The binder covers a mostly helical face of the target, with two short loops at its edge. The target is the glutathione transferase of the nematode Acrobeloides nanus, one of a family of enzymes that attach glutathione to other molecules. The binder is an antibody Fv, with HC for its heavy chain and LC for its light chain. Everything below, the structures as well as the verdicts on binding, was computed by a model; no assay was run.

Target sequence: MILGLAGQDDFESAYLDSIADAQKDFYLEVEPYYCACGYGEGDKEKFHKDLFTPAAKRHLPIIEKMLKQSGYGFYAPGGLSWVDFFMAEQTHTFSGFDPETYKQYPEILKHKERVYNLPQLKDYIKSRKQTPT

Starting binder, HC then LC: VH: QVQLQESGPGLVEPSGTLSLTCAVSGGSSDDIKYMTWVRQTPGTGLEWIGEIVGEILELYNPSLKSRVTISVDKSKNQFSLKLSSVIAADTAAYYCARINLLHYSFDYWGQGTLVTVSS VL: DIQMTQSPSSLSASVGDRVSITCRASQNIHNFLNWYQQKPGKAPKLLINAASTLESGVPSRVSGSGSGTDFTLTISSLQSEDFATYYCQQGYGTTTTFGQGTKVEIK

The two are predicted to dock like this:
């Protein structure tokens, strides 16, 4: 079967949007920490303690559950989708900033490693540089 | 095309430390970041010991976790296992293998090395 | 921990026979099921990943099927090189587990 769940594409699209939105919400809560780590702006240790650690404890279990619910090692039940590249890039960035927190979420880390070892990543990176987001 | 070769002492005294090295060659320089140890005891099947996945993730079989250390030496392309406080039940063939991340299969294996725990 | 139960533990067969080995997972593992062949004195060899995808160089007489909790490895016409022990393995959980093995012996 070339199409796994063709009649469920609209449901999958909405589900994938909700995953991306969950990650964007997490990013927005911790943006000062991101800026401290990436650009040297502000008090990194304070933002880690006050923003990142509590937000990660709330958001990452939810994100890991979304990943596990797909059952295929990607966020979409039908396999690799655009949200996988988005989520993997986010995981790569934040796990670089705080590896000890991300070690507690092995499925999220396994997903990033899985995506980063795909030949399709090269095509996605070129495609993303050509889009506004 | 990746080649894996285990080495280390074949005999270890009880309460000592089992120490093995897996030499990785012939593949990508990134292969060393996706490696596992599996053992096979006489008369039983295969038992996963632990693994390294990427730069930061290390996972261990809970039954062995208190006694096991897995490490990588990237400059020597070596993947290593230490198992402390060994007992007779740790007598086994020990294999290293490469992890294929898509469905978490082990697609290349070393030839294995038998380690006997005996006084 | 996800337990993997293989059936049968052993079987005897002749060249040309069709044989099937089953593997049951204690919970849904979707298609994260891999099959290995091991000959005496040798390391396991990966035959099938993702329940049904053959590894390169594996003959087409070998096939895998199933999803969820129930999986089958089938050899449609047994050859002399197929006499070995076969293991299933789940790659879904945080910890990896293997079935206990199925020995396929010449009759």
């Amino acid at each position: 079967m070339i199409l796994g769940l063709a009649g469920q594409d609209d449901f999958e699209s909405a589900y994938l949007d909700s995953i991306a939105d969950a990650q964007k919400d997490f990013y927005l809560e911790v943006e000062p920490y991101y800026c401290a780590c990436g650009y040297g702006e502000g008090d990194k240790e304070k933002f880690h303690k006050d923003l990142f650690t509590p937000a990660a404890k709330r958001h990452l279990p939810i994100i890991e559950k979304m990943l596990k619910q797909s059952g295929y090692g990607f966020y979409a039940p039908g396999g690799l989708s655009w949200v996988d590249f988005f989520m993997a890039e986010q995981t790569h960035t934040f796990s670089g900033f705080d590896p000890e927190t991300y070690k507690q979420y092995p499925e999220i880390l396994k997903h990033k490693e899985r995506v980063y070892n795909l030949p399709q990543l090269k095509d996605y990176i070129k495609s993303r540089k050509q889009t506004p987001t | 095309q990746v080649q894996l070769q285990e080495s280390g002492p074949g005999l270890v005294e009880p309460s000592g430390t089992l120490s093995l090295t897996c030499a990785v060659s012939g593949g990508s320089s990134d292969d060393i970041k996706y490696m596992t140890w599996v053992r096979q005891t006489p008369g039983t099947g295969l038992e996963w010991i632990g693994e390294i996945v990427g730069e930061i993730l290390e996972l261990y079989n809970p039954s062995l976790k208190s006694r096991v250390t897995i490490s990588v030496d990237k400059s020597k392309n070596q993947f290593s296992l230490k198992l402390s406080s060994v007992i007779a039940a740790d007598t086994a063939a020990y294999y290293c293998a490469r992890i294929n991340l898509l469905h978490y299969s082990f697609d290349y294996w070393g030839q294995g090395t038998l380690v006997t725990v005996s006084s | 921990d996800i337990q993997m139960t293989q059936s049968p533990s052993s079987l005897s067969a002749s060249v040309g026979d069709r044989v099937s080995i089953t593997c049951r997972a204690s919970q849904n593992i979707h298609n994260f099921l891999n099959w290995y062949q091991q000959k005496p004195g040798k390391a396991p060899k990966l035959l099938i990943n993702a329940a049904s995808t053959l590894e390169s160089g594996v003959p087409s007489r070998v096939s895998g099927s199933g999803s969820g909790t129930d999986f089958t490895l089938t050899i449609s016409s047994l050859q002399s090189e197929d006499f070995a022990t076969y293991y299933c393995q789940q790659g879904y959980g945080t910890t990896t587990t293997f079935g206990q093995g199925t020995k396929v012996e010449i009759k």

Residues are numbered sequentially along each chain, so antibody numbering schemes won't line up. The patch combines greasy spots (target Pro99, Pro106, Leu109) with charged ones (target Lys110, Glu113, Arg114), while target Gly71 and Tyr72 sit in one of the loops. At the start, HC Ile56 and Leu57 cover the greasy part, HC Tyr34 hydrogen-bonds to target Glu113 and Asn117, HC Leu101 packs nearby, and LC Phe32 rests on target Tyr72. Each design below is compared with the template, meaning the best design up to that point.

Design 1: HC K33L/L101I with LC S52T

HC K33L/L101I with LC S52T is worth a look, because it is predicted to improve binding to the target. It became the new template. Only position 101, in CDR-H3, has steady contact with the target. Leu101 packed on target Glu113, Arg114 and Asn117, and its backbone hydrogen-bonded to Arg114. Ile101 kept the packing but not that hydrogen bond. HC Leu33 and LC Thr52 touch nothing steadily, just like the residues they replaced. Elsewhere, HC Ile56 gained packing on target Ser95. These contacts don't clearly explain the gain, and the three replacements can't be separated.

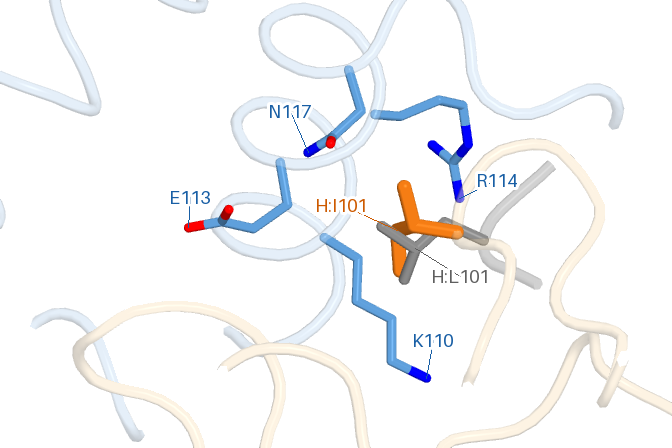
Close-up of HC L101I, old side chain gray and new one orange, with target Lys110, Glu113, Arg114 and Asn117 in blue. In every panel, a dashed line is a polar contact in that particular model; a bond that most other predictions lack is treated as absent in the text.

Design 2: HC L57V with LC G93S/T94Y

The binder with HC L57V and LC G93S/T94Y is predicted to underperform the template, which therefore stayed in place. HC Leu57, in CDR-H2, had packed on target Pro106, Leu109 and Lys110; the shorter Val57 reached only Leu109. In CDR-L3, the backbone hydrogen bond from LC Gly93 to target Lys110 disappeared, and Ser93 merely brushed Glu107. LC Tyr94 made only loose contact, as Thr94 had. The HC Glu51 salt bridge with target Lys110 appeared, yet the prediction still got worse. Lost greasy coverage at HC 57 may have contributed, but the light-chain replacements came along with it, so the blame stays shared.

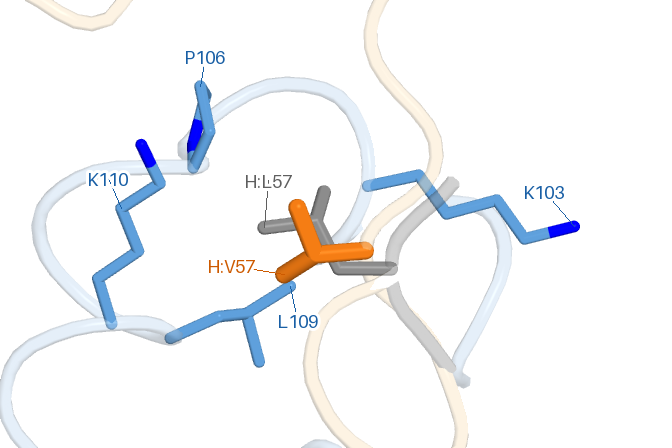
Close-up of HC L57V, with target Lys103, Pro106, Leu109 and Lys110.

Design 3: HC Y104E

Introducing HC Y104E into the binder raises its predicted affinity for the target, and this design took over as template. With a single replacement, the effect belongs to that position. Tyr104, in CDR-H3, had packed on target Lys110. Glu104 still does, and adds salt bridges to target Lys110 and Arg114. The likely reason is charge: an acidic side chain suits a spot flanked by two basic ones, where the tyrosine had no charge to offer.

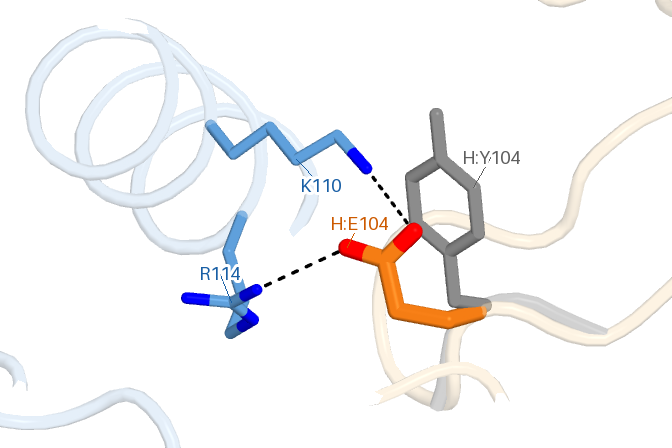
Close-up of HC Y104E, with target Lys110 and Arg114.

Design 4: HC I99L with LC F32W

So, the HC I99L plus LC F32W variant versus the template: the variant is predicted to bind tighter, and it became the template in turn. HC position 99 has no steady target contact before or after. LC position 32, in CDR-L1, does: Phe32 packed on target Tyr72, whereas Trp32 packs on Tyr72 and Gly73 and its side chain hydrogen-bonds to the backbone of Gly71. LC Thr94 also gained a hydrogen bond to target Glu107, while HC Glu51 lost its salt bridge with Lys110. A larger aromatic that can also hydrogen-bond plausibly suits this loop better than Phe, though HC I99L wasn't tested separately.

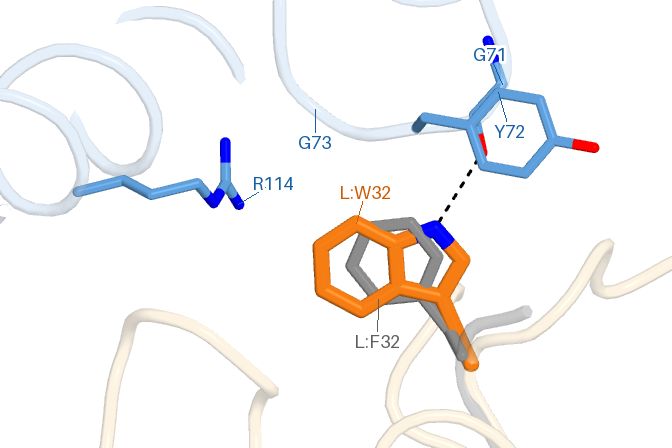
Close-up of LC F32W, with target Gly71, Tyr72, Gly73 and Arg114.

Design 5: HC I56N

The binder bearing HC I56N is predicted to engage the target less tightly than the template does, so the template was kept. Ile56, in CDR-H2, packed on target Ser95, Pro99, Lys103 and Leu109. Asn56 only grazes those same four residues. HC Glu51 regained its salt bridge with target Lys110, which evidently didn't make up for it in the prediction. The probable cause is polarity: Asn is a poor substitute for a greasy side chain beside proline and leucine.

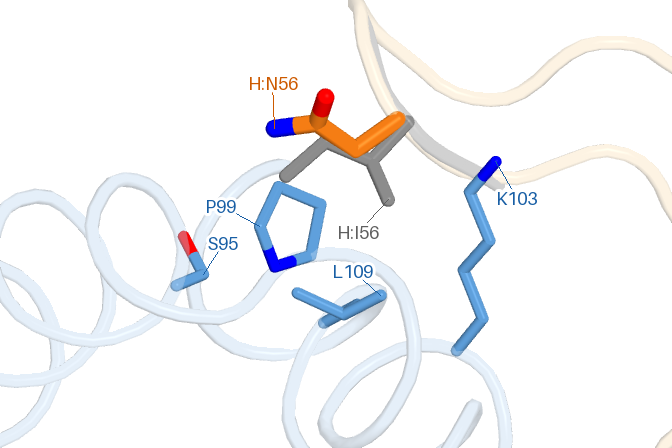
Close-up of HC I56N, with target Ser95, Pro99, Lys103 and Leu109.

Design 6: HC G54P with LC Y92N

The HC G54P plus LC Y92N mutation is predicted to compromise affinity for the target, and by a large margin. The template didn't change. Neither original residue was a strong contact: HC Gly54 skimmed target Glu113, and LC Tyr92 lightly touched Lys68, Gly71 and Glu107. Pro54 has no steady contact, and Asn92 only brushes Gly71. The bigger change is next door, where HC Ile56 lost its packing on target Ser95, Pro99 and Lys103. Proline is a rigid replacement for flexible glycine, so it may have disturbed that loop, but the data can't separate it from the LC replacement.

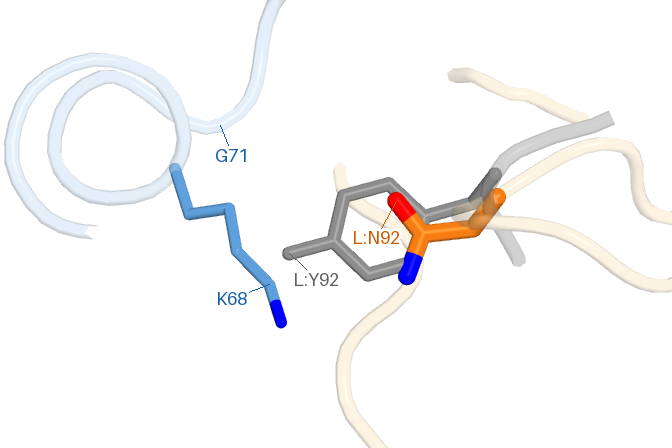
Close-up of LC Y92N, with target Lys68 and Gly71.

Design 7: HC L57Y

HC L57Y is worth a look, because it is predicted to impair binding to the target, and severely. The template held. Leu57 packed on target Pro106 and Leu109; Tyr57 packs on both and on Lys103 as well, so the position itself gained contact. The losses are among its neighbors: HC Ile56 no longer packs on Ser95 or Lys103, and LC Thr94 lost its hydrogen bond to Glu107. One reading is that the bulkier ring takes room the surrounding residues were using.

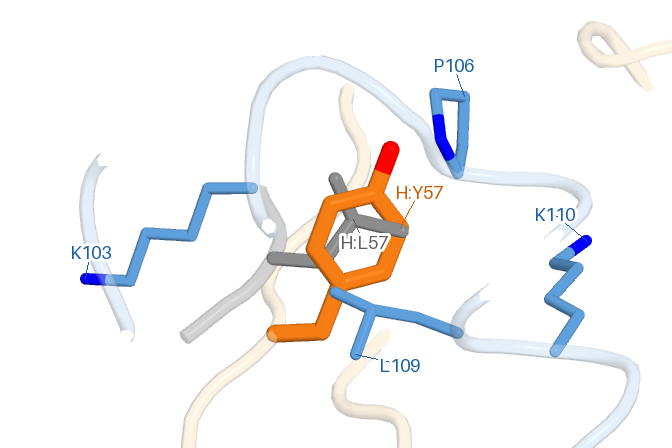
Close-up of HC L57Y, with target Lys103, Pro106, Leu109 and Lys110.

Design 8: HC I56R

The binder with HC I56R is predicted to underperform the template, which again remained. Arg56 isn't idle: its side chain hydrogen-bonds to the backbone of target Ser95 and it packs on Ser95 and Pro99. But Ile56's packing on Lys103 and Leu109 is gone, and the new positive charge sits close to target Lys112. Like charges repel, and together with the lost greasy contact that probably outweighs the hydrogen bond.

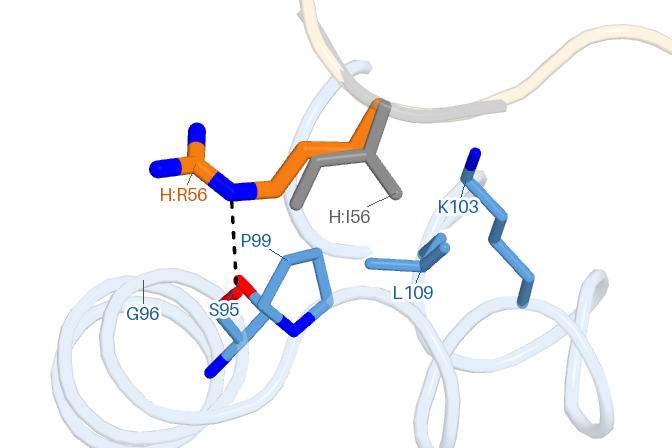
Close-up of HC I56R, with target Ser95, Gly96, Pro99, Lys103 and Leu109.

Design 9: LC T53N

Introducing LC T53N into the binder keeps its predicted affinity for the target about the same. It wasn't carried forward. Position 53 is in CDR-L2, and neither Thr53 nor Asn53 makes steady contact with the target. Swapping one small polar side chain for another away from the interface would be expected to matter little.

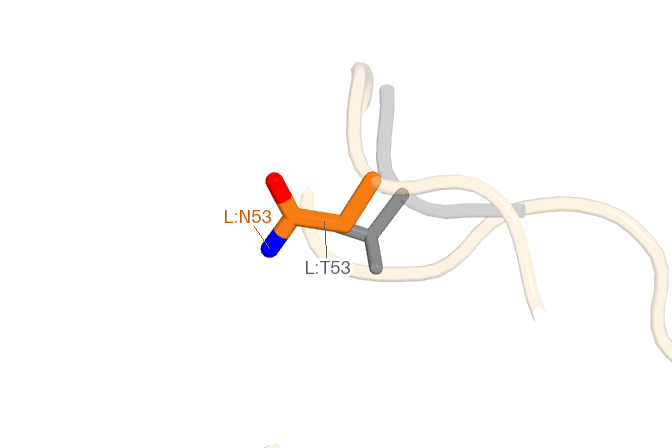
Close-up of LC T53N, with no target residue near enough to be drawn.

Design 10: HC Y34L/E51Q/L57F

So, the HC Y34L/E51Q/L57F variant versus the template: the variant is predicted to bind far weaker, and the template stood. Tyr34 had hydrogen-bonded to target Glu113 and Asn117; Leu34 only skims Asn117. Glu51's loose contact with Lys110 vanished with Gln51. Phe57 packs on target Lys103, Pro106 and Leu109, more than Leu57 did, yet HC Ile56 lost its packing on Ser95 and Lys103, and LC His30 came off Tyr72. Three replacements at once leave the cause open, although a large ring at 57 again coincides with a displaced Ile56.

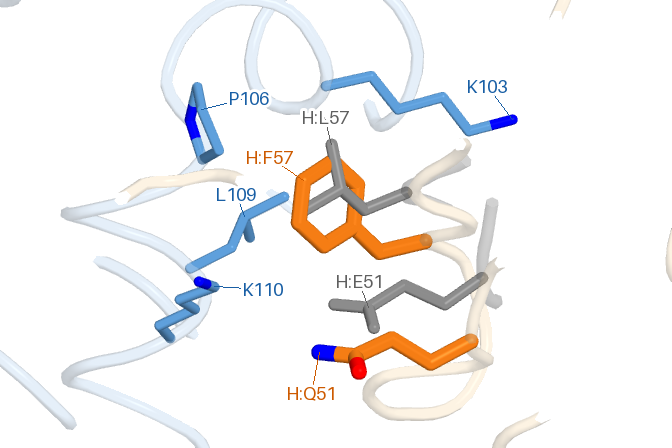
Close-up of HC L57F and HC E51Q, with target Lys103, Pro106, Leu109 and Lys110.

Design 11: HC Y34S with LC H30R/T94A

The binder bearing HC Y34S and LC H30R/T94A is predicted to engage the target less tightly than the template does, so nothing was adopted. HC Ser34 makes no steady contact, giving up the tyrosine's hydrogen bonds to Glu113 and Asn117. LC Arg30 packs on target Gly71 and Tyr72 just as His30 did. LC Ala94 loses everything Thr94 had: packing on Pro106, the hydrogen bond to Glu107 and a backbone hydrogen bond to Lys110. Two shortened side chains leave less to hold on with, but their shares are unknown.

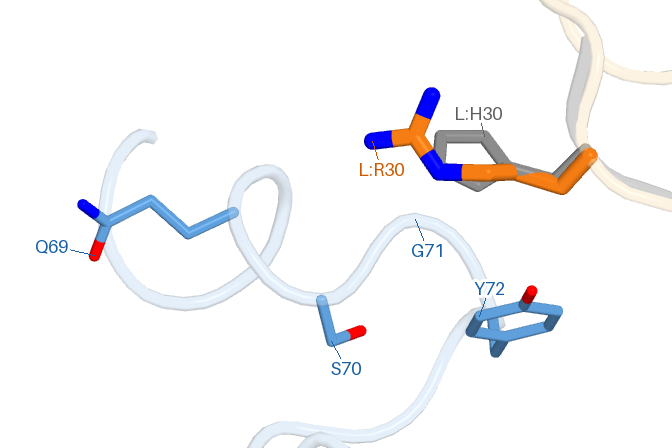
Close-up of LC H30R, with target Gln69, Ser70, Gly71 and Tyr72.

Design 12: HC E51G/G54L/L57S

The HC E51G/G54L/L57S mutation is predicted to compromise affinity for the target, heavily. The template carried on. All three changes fall in CDR-H2. In the template, Leu57 packed on Pro106 and Leu109, while Glu51 and Gly54 made only light contact with Lys110 and Glu113. The model couldn't settle on a reliable placement for this variant, so its new contacts shouldn't be interpreted. Replacing greasy Leu57 with small, polar Ser is a plausible contributor, but not an isolated one.

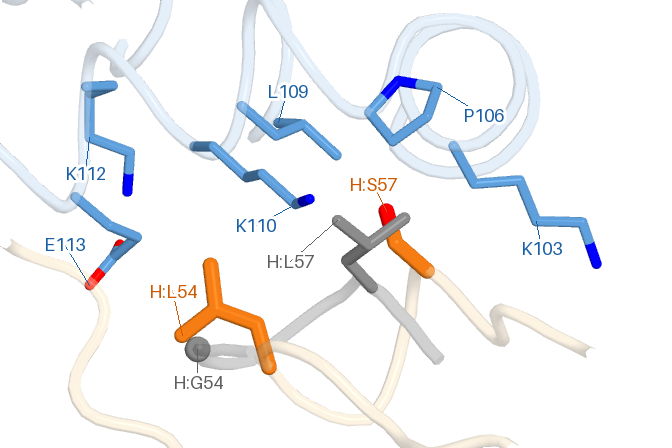
Close-up of HC L57S and HC G54L, with target Lys103, Pro106, Leu109, Lys110, Lys112 and Glu113.

Design 13: HC Y34L

HC Y34L is worth a look, because it is predicted to leave binding to the target about where it was. The template was retained. Tyr34, in CDR-H1, had hydrogen bonds to target Glu113 and Asn117 plus packing on Glu113; Leu34 barely reaches Asn117. The contacts alone would suggest a loss, and they don't explain why none was predicted.

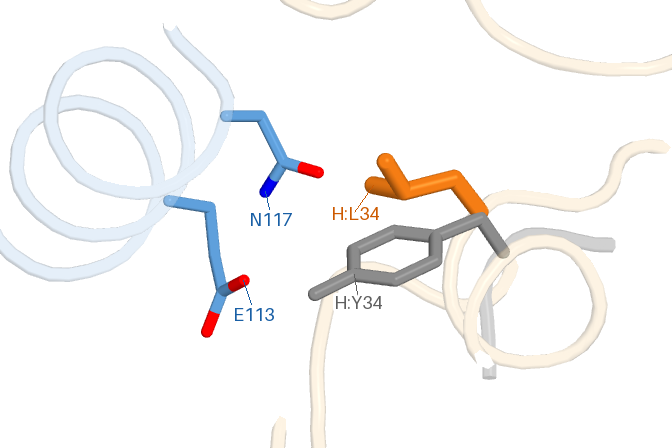
Close-up of HC Y34L, with target Glu113 and Asn117.

Design 14: HC Y34L/L57Y

The binder with HC Y34L/L57Y is predicted to underperform the template by a wide margin, so it was set aside. Leu34 again just brushes Asn117. Tyr57 packs on Pro106 and Leu109, as Leu57 did, but LC Thr94 lost its packing on Pro106 and its hydrogen bond to Glu107. Since Y34L alone was close to neutral and L57Y alone was very costly, the tyrosine at 57 is the likelier culprit.

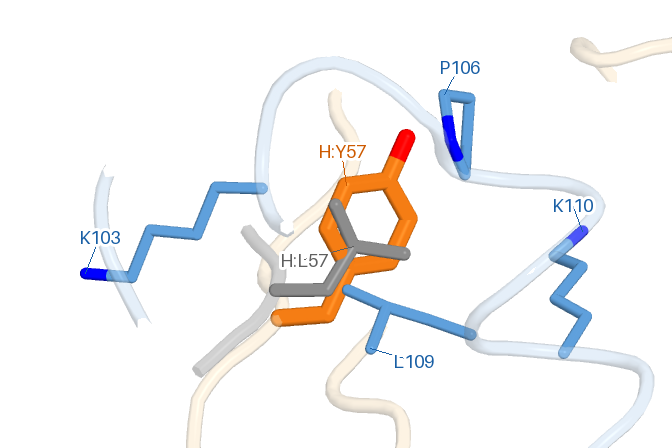
Close-up of HC L57Y, with target Lys103, Pro106, Leu109 and Lys110.

The overall best is therefore design 4, predicted to be far better than the starting binder. It carries HC K33L/I99L/L101I/Y104E and LC F32W/S52T.

Best binder, HC then LC: VH: QVQLQESGPGLVEPSGTLSLTCAVSGGSSDDILYMTWVRQTPGTGLEWIGEIVGEILELYNPSLKSRVTISVDKSKNQFSLKLSSVIAADTAAYYCARLNILHESFDYWGQGTLVTVSS VL: DIQMTQSPSSLSASVGDRVSITCRASQNIHNWLNWYQQKPGKAPKLLINAATTLESGVPSRVSGSGSGTDFTLTISSLQSEDFATYYCQQGYGTTTTFGQGTKVEIK

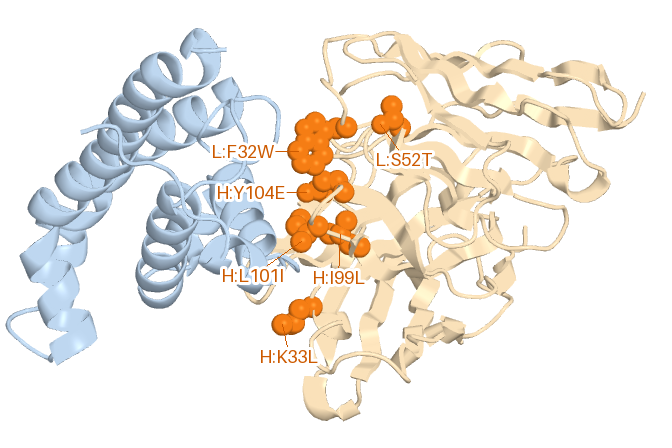
The whole final complex, target pale blue and binder pale orange, with side chains that differ from the start as orange spheres.

As for what this target wants, the predictions favor a greasy, mid-sized side chain at HC 56 and 57, over target Pro99, Pro106 and Leu109. At 56, both Asn and Arg lost out to Ile, so avoid polar or charged groups there. At 57, Leu beat everything tried: Tyr was harmful by itself, while Val, Phe and Ser failed only in company. More contact at 57 isn't automatically better.

HC 104 should be acidic, facing target Lys110 and Arg114; this is the cleanest gain of the set. LC 32 favors a large aromatic against the Gly71 to Gly73 loop, with Trp ahead of Phe, subject to the HC I99L caveat. Ile is a sound choice at HC 101, though its own contribution is unproven. Keeping LC Thr94 looks prudent, since its contacts vanished in several weaker designs, but no replacement there was tested alone.

HC 34 tolerates Leu despite the lost hydrogen bonds. Finally, don't chase the HC Glu51 salt bridge with Lys110: it came and went in better and worse designs alike, so it's a poor guide here.